Changes to a minibinder against a formylmethanofuran dehydrogenase subunit E domain protein

The binder covered a surface of helices and loops on a formylmethanofuran dehydrogenase subunit E domain-containing protein from Eubacteriales. Aromatic and methionine side chains lay there among polar and charged groups, and the 67-residue minibinder met them with two helices and a sheet. All structures and binding effects described here were computed, not measured, and may be mistaken.

Target sequence: MGQFIRVKDRDTVLEISYEDMIKYHGRFNIGGVALAFKALELGFQRTVPPGEIPERNKISFVSALGESATGVVDAVEMATRAVSRGAMSTDMDFGRDVNAPSNPDGGKFYFEVTYDGKKIGLSVKAGLIPEEFTGLLTIAMSRHLNWEEMQRLQEVKEEIATLVMSKEAEELFDIHQL

Starting binder, the first running best: MSEEELIQEYVQEVAYIASFSGKPLSYRPVVDGDTLYVLVFDKDGNLVEVVEYDKEKVLDFVRKQLQ

Modelled complex:
Amino acid sequence: MGQFIRVKDRDTVLEISYEDMIKYHGRFNIGGVALAFKALELGFQRTVPPGEIPERNKISFVSALGESATGVVDAVEMATRAVSRGAMSTDMDFGRDVNAPSNPDGGKFYFEVTYDGKKIGLSVKAGLIPEEFTGLLTIAMSRHLNWEEMQRLQEVKEEIATLVMSKEAEELFDIHQL
Amino acid sequence: MSEEELIQEYVQEVAYIASFSGKPLSYRPVVDGDTLYVLVFDKDGNLVEVVEYDKEKVLDFVRKQLQ
């Protein structure tokens, strides 16, 4: 039995798994998909009234990683349609003052989940994003990666996804009351 | 997926990874025998880089991701 979250789309409860998000996104950026899955799971736990299933159209999301984190963006869109509804932000400024791991472009591993006006911030804990990941992206800032570097970066993204999906969401994030 | 489509998937990933630099670049794949050349252009259309890849390795890489 896989992991899933639930959203209510009008009168229909949808069970959305990490694997469903992967089917939507593809497999290139699955570390971001995994993080988004866990962020939605924990975000719903902390913003949705106990015993309720969140209404799909009342969910908003912020990713301070920026628009380049397409695994996160695709996972959120698949689960909530927030991008299509204009309820998704990728503005890196939301993470400016947050202590969280960073990508070399200044993006922060920091997310916000809002449900019906109630909001929570989630920053990825130190040490979960391997230095090799950010090291390969740093190289990519100055030149294009060769095939070996492309292969290794893909492997590291897969290792991140495996690690993230192996942990409870509370092990992954520091929670910021907003 | 055709060989051409697989190459486009790879080039899209190369472009995506490079987009972290914030530079507005464009890409054109050119196959010559066993070599894939990825031509990189700046916003003004100037050729600024040519990246070489072993074509068969590229195809295998993408096929693995599409499973």

Round 1. The changes were F20Y, K23Y and Q65H. The binder's Phe20 had rested against the target's Ser68, Asn103, Asp105 and Leu137, its Lys23 had grazed Met141, and its Gln65 had touched Phe28 and hydrogen-bonded to Gln154. Given these changes, the binder was predicted to bind worse. Tyr20 lost Asn103, Tyr23 found no lasting partner, and His65 kept only a contact with Gln154, without the hydrogen bond. Any of these losses could have contributed, and the set was dropped.

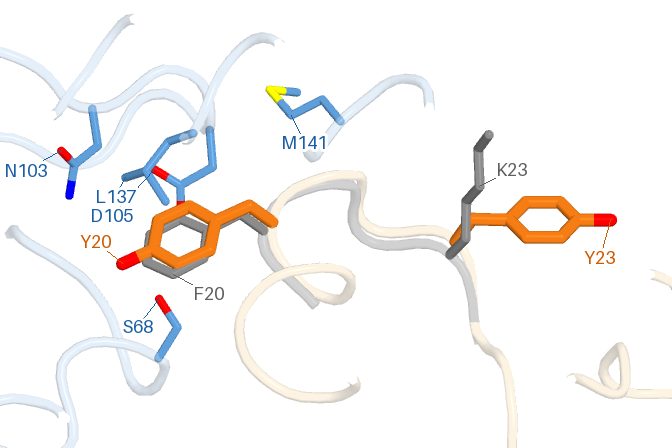
F20Y and K23Y near the target's Ser68, Asn103, Asp105, Leu137 and Met141, with old side chains gray, new ones orange and target residues blue. These views use one predicted model apiece and draw its polar contacts as dashes; only those that persist from model to model count as bonds in the text.

Round 2. Y16I replaced a tyrosine in the binder's first helix that had touched the target's Asn29, Ser68 and Thr70 and hydrogen-bonded to the Ser68 backbone. After this change, the binder showed a predicted gain in affinity and became the running best. Ile16 touched only Thr70, but the binder's Glu13 and Ser19 formed hydrogen bonds to Asn29 and Ser68, respectively. The compact side chain probably let its neighbors settle against this polar patch.

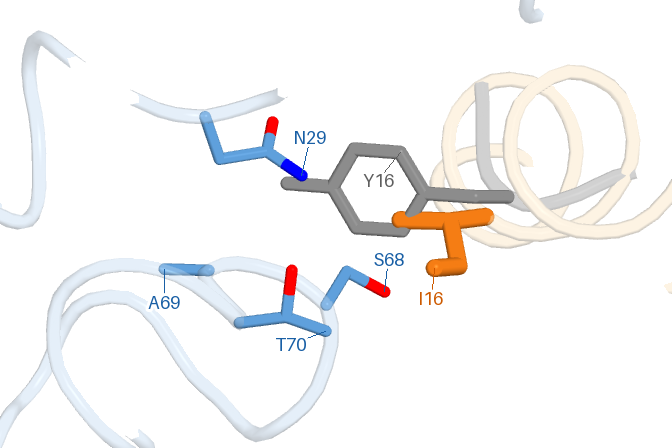
Y16I beside the target's Asn29, Ser68 and Thr70.

Round 3. I17V, K57P and Q65L came together. The binder's Ile17 had sat among the target's Leu145, Met150 and Leu153, and its Lys57 against Trp147. Its Gln65 had touched Phe28 and hydrogen-bonded to Gln154 and, backbone to backbone, Arg27. The computed affinity roughly equaled that of the running best, which stayed in place. Val17 and Pro57 kept the same partners, while Leu65 met its own without hydrogen bonds. Nonpolar contact may have sufficed, although opposing effects could also have canceled.

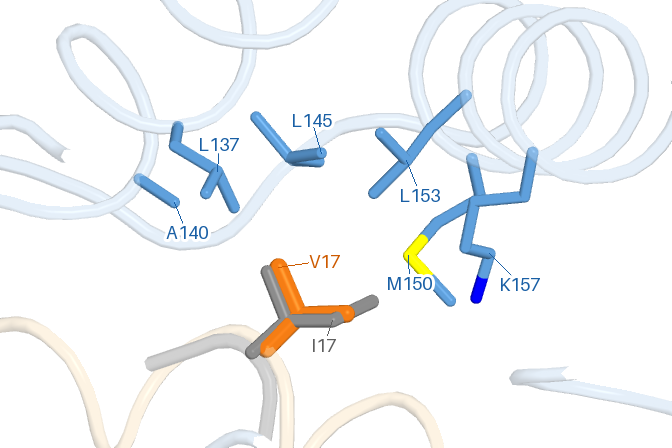
I17V among the target's Leu145, Met150 and Leu153.

Round 4. The changes were E13Q, A18G and K57P. The binder's Glu13 had touched the target's Phe28, hydrogen-bonded to Asn29 and formed a salt bridge with Lys157. Its Ala18 had met His144, and its Lys57 Trp147. With these changes, the binder was expected to bind better, and all three entered the running best. Gln13 kept Phe28 and Asn29 without the salt bridge, Gly18 only brushed Ala140 and His144, and Pro57 stayed on Trp147. The binder's Ile16 now reached Ser68. Proline can stabilize the start of a helix, but the contacts did not explain the gain, and no single change could be credited.

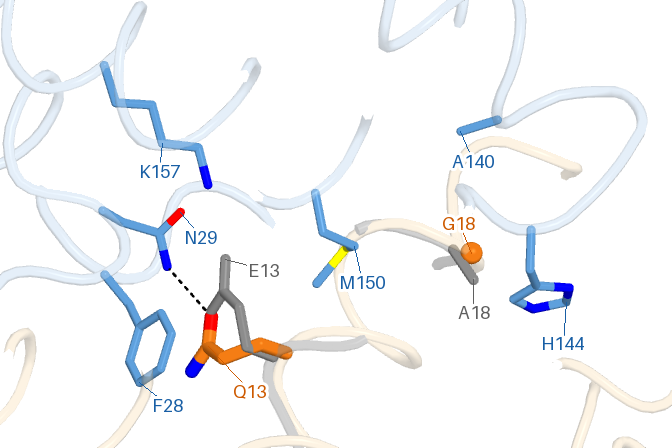
E13Q and A18G with the target's Phe28, Asn29, Ala140, His144 and Lys157.

Round 5. Q13E, E49D and P57K were made together. The binder's Gln13 had engaged the target's Phe28 and Asn29, and its Pro57 Trp147. Its Glu49, on the third strand, had lain against Arg143 and His144, hydrogen-bonding to the histidine's side chain and backbone. After these changes, the binder showed a modeled loss in affinity relative to the running best. Glu13 regained the Lys157 salt bridge and Lys57 still met Trp147, but Asp49 kept only the hydrogen bond to the His144 side chain. Aspartate's shorter reach was a plausible cause, though the two reversions may have contributed.

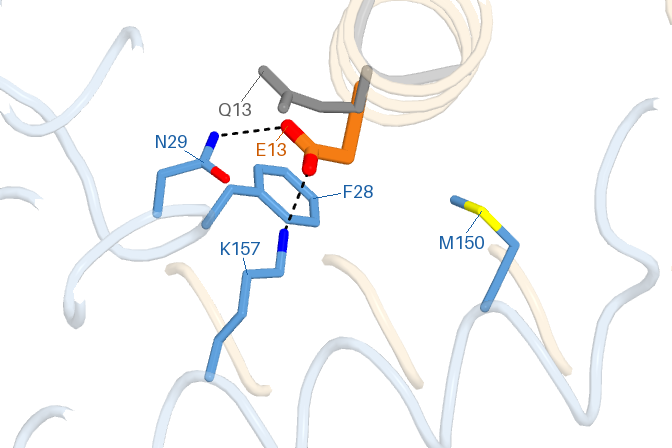
Q13E near the target's Phe28, Asn29 and Lys157.

Round 6. E49Q altered only the binder glutamate that had spanned the target's Arg143 and His144. The predicted affinity trailed that of the running best. Gln49 still touched and hydrogen-bonded to His144, but lost Arg143 and the bond to the histidine's backbone. Since glutamine is about as long as glutamate, the negative charge probably mattered beside the arginine.

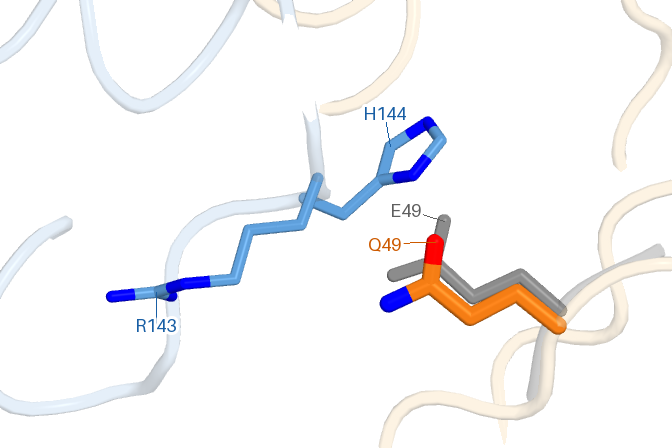
E49Q beside the target's Arg143 and His144.

Round 7. F61M replaced a ring in the binder's second helix that had touched the target's Phe28, Trp147 and Gln154. Given this change, the binder was predicted to bind about as well as the running best, which was retained. Met61 kept only Trp147, while the binder's Ile16 and Ile17 picked up Phe28. This redistribution of nonpolar contact may have made up for the ring.

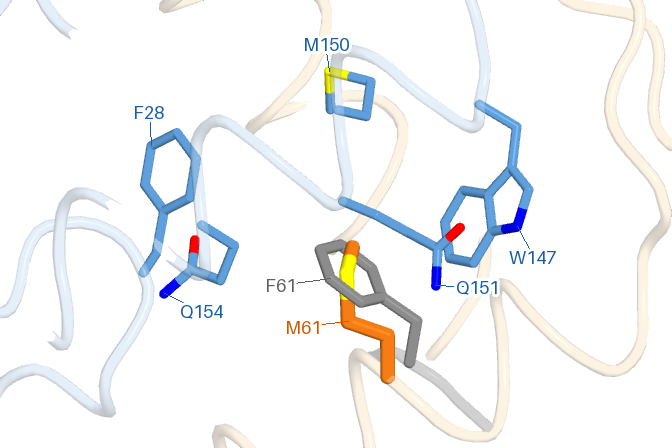
F61M among the target's Phe28, Trp147 and Gln154.

Round 8. E49R reversed the charge of the binder residue that had met the target's Arg143 and His144. After the change, the binder showed a predicted loss in affinity. Like glutamine, Arg49 kept the His144 side chain but lost its backbone and Arg143. Repulsion between the arginines was possible, but the missing negative charge could account for both results.

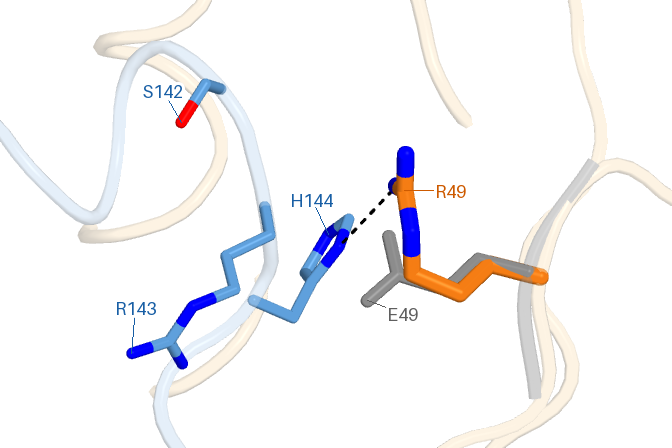
E49R near the target's Arg143 and His144.

Round 9. I16Y restored the binder's original tyrosine where isoleucine had been touching the target's Ser68. The modeled affinity fell short of that of the running best. Tyr16 made no lasting contact, and the binder's Gln13 lost its hydrogen bond to Asn29. Together with round 2, this suggested that the large ring suited this patch less well than isoleucine.

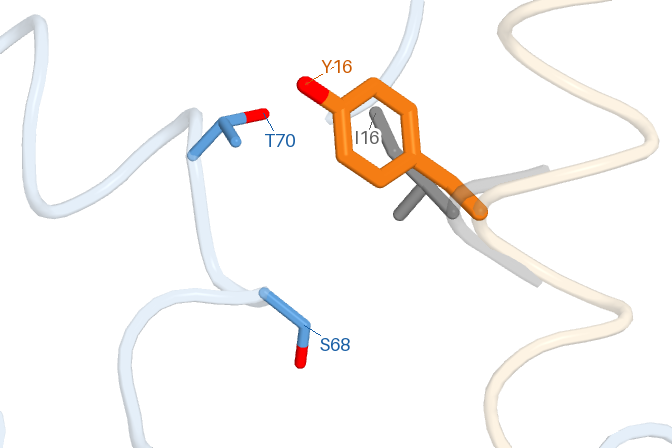
I16Y beside the target's Ser68 and Thr70.

Round 10. F61L again replaced the binder ring that had touched the target's Phe28, Trp147 and Gln154. With leucine there, the binder was expected to bind much as before, and phenylalanine stayed. Leu61 held only Trp147, and the binder's Ile16 and Ile17 again took up Phe28. A sizable nonpolar side chain seemed sufficient here. As in round 7, the binder's Gln13 lost its bond to Asn29 at no evident net cost.

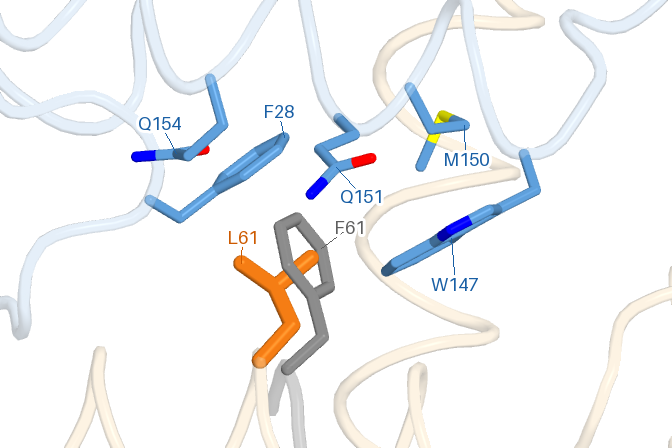
F61L among the target's Phe28, Trp147 and Gln154.

Round 11. The changes were F20Q, S21T and F61Y. The binder's Phe20 had covered the target's Ser68, Asn103, Asp105 and Leu137, its Ser21 had met Met141, and its Phe61 had touched Phe28, Trp147 and Gln154. After these changes, the binder showed a large computed loss in affinity, and its position on the target shifted. Gln20 retained only Ser68, hydrogen-bonding to its backbone. Thr21 added Ala140, and Tyr61 lay against Trp147, Met150 and Gln151. Losing the broad ring at position 20 was a likely contributor, but was not tested alone.

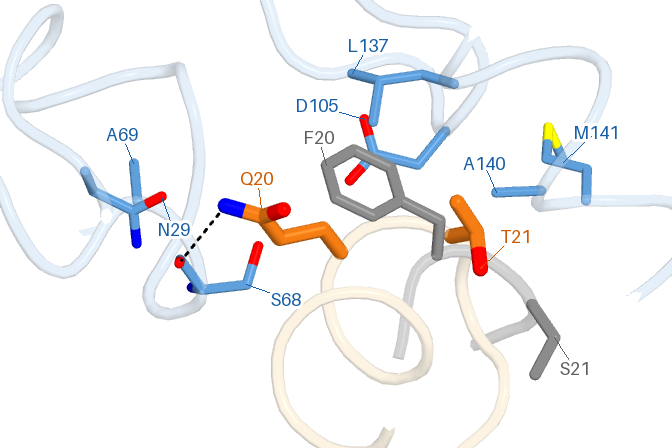
F20Q and S21T near the target's Ser68, Asp105, Leu137, Ala140 and Met141, with the old binder laid onto the new pose.

Round 12. E9W, F61S and Q65Y came together. The binder's Glu9, Phe61 and Gln65 had all touched the target's Phe28. Phe61 had also met Trp147 and Gln154, and Gln65 had hydrogen-bonded to Gln154 and the Arg27 backbone. The predicted affinity trailed far behind that of the running best. Trp9 stayed on Phe28, but Ser61 only skimmed Trp147 and Gln151, and Tyr65 met Arg27 and Gln154 without hydrogen bonds. Serine probably left a gap that methionine and leucine had filled, though the other changes may have shared the blame.

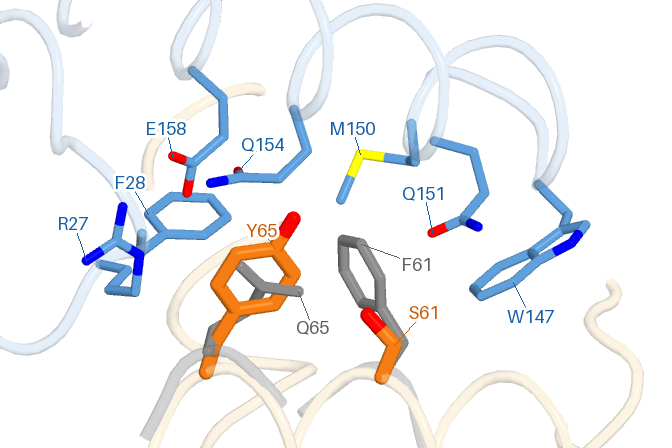
Q65Y and F61S near the target's Arg27, Phe28, Trp147, Gln151 and Gln154.

Round 13. V51L enlarged a residue on the binder's third strand that had rested against the target's His144. Given this change, the binder was predicted to bind about the same, and valine was kept. Leu51 still met His144, although the binder's Glu49 and Tyr53 lost their hydrogen bonds to the target's backbone. Either aliphatic side chain apparently served, and those bonds seemed less decisive than the charge at position 49.

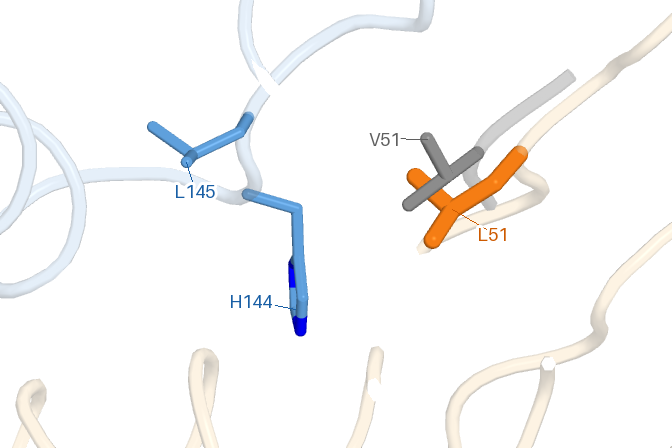
V51L beside the target's His144 and Leu145.

Round 14. Q13L replaced the binder glutamine that had touched the target's Phe28 and hydrogen-bonded to Asn29. After the change, the binder showed a large predicted loss in affinity. Leu13 met Phe28 and Met150, while the binder's Phe61 and Val62 lost Phe28 and its Ile16 lost Ser68. The Asn29 bond had vanished harmlessly in rounds 7 and 10, so disturbed packing around Phe28 may also have been involved.

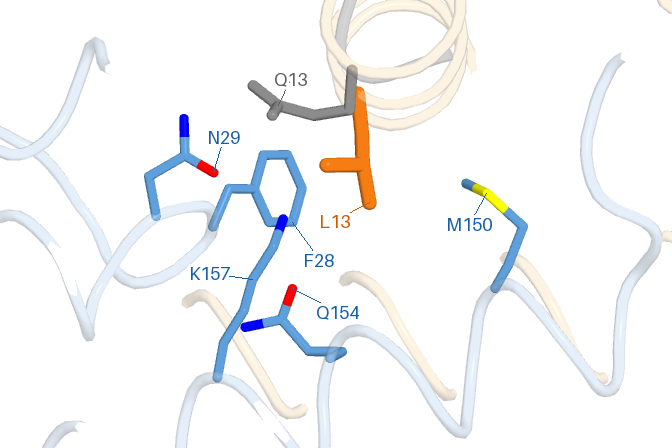
Q13L near the target's Phe28, Asn29 and Met150.

Round 15. V62Y replaced a valine in the binder's second helix that had touched the target's Phe28. The expected affinity was below that of the running best. Tyr62 reached Phe28, Trp147 and Gln154, but the binder's Ile17 lost Met150 and its Ser21 lost Met141. The bulky ring may have gained local contact by unsettling the first helix.

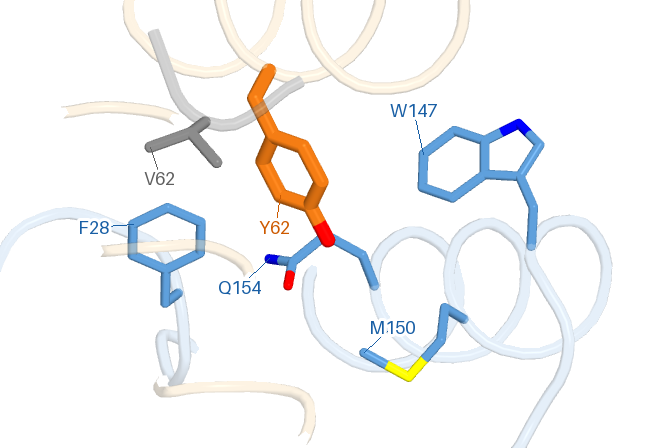
V62Y among the target's Phe28, Trp147 and Gln154.

The best design overall was that of round 4, which carried E13Q, Y16I, A18G and K57P and was predicted to bind far better than the starting binder.

Final sequence: MSEEELIQEYVQQVAIIGSFSGKPLSYRPVVDGDTLYVLVFDKDGNLVEVVEYDKEPVLDFVRKQLQ

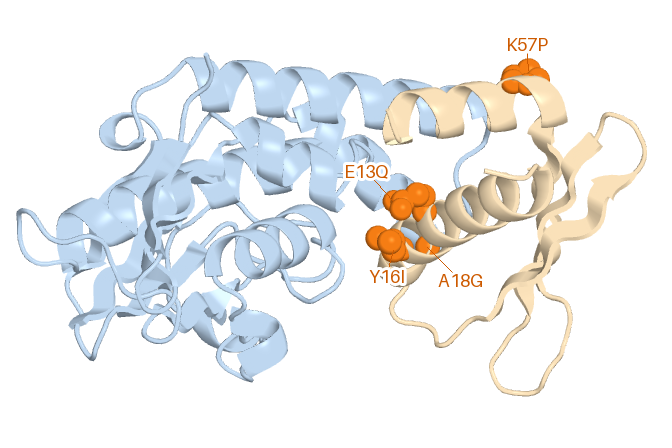
The final complex, with the target pale blue, the binder pale orange and the side chains that differ from the start as orange spheres.

The predictions favored a binder with nonpolar cover for the target's Phe28, Trp147 and Met150 and well-placed polar groups nearby. On the binder's first helix, this meant glutamine at 13 facing Phe28 and Asn29, isoleucine at 16 beside Ser68, and an aliphatic residue at 17 against Leu145, Met150 and Leu153. Phenylalanine at 20, over Leu137, was favored only on the evidence of combined changes. The binder's sheet cradled the target's His144 with Tyr27, Val40, valine or leucine at 51, and glutamate at 49, which also reached Arg143. On the second helix, phenylalanine, methionine or leucine served at 61 against Trp147, beside a small valine at 62. Gly18 and Pro57 belonged to the best design without being isolated. The predictions disfavored leucine at 13, tyrosine at 16 or 62, and loss of the negative charge at 49, and less certainly a shorter acid at 49 or serine at 61.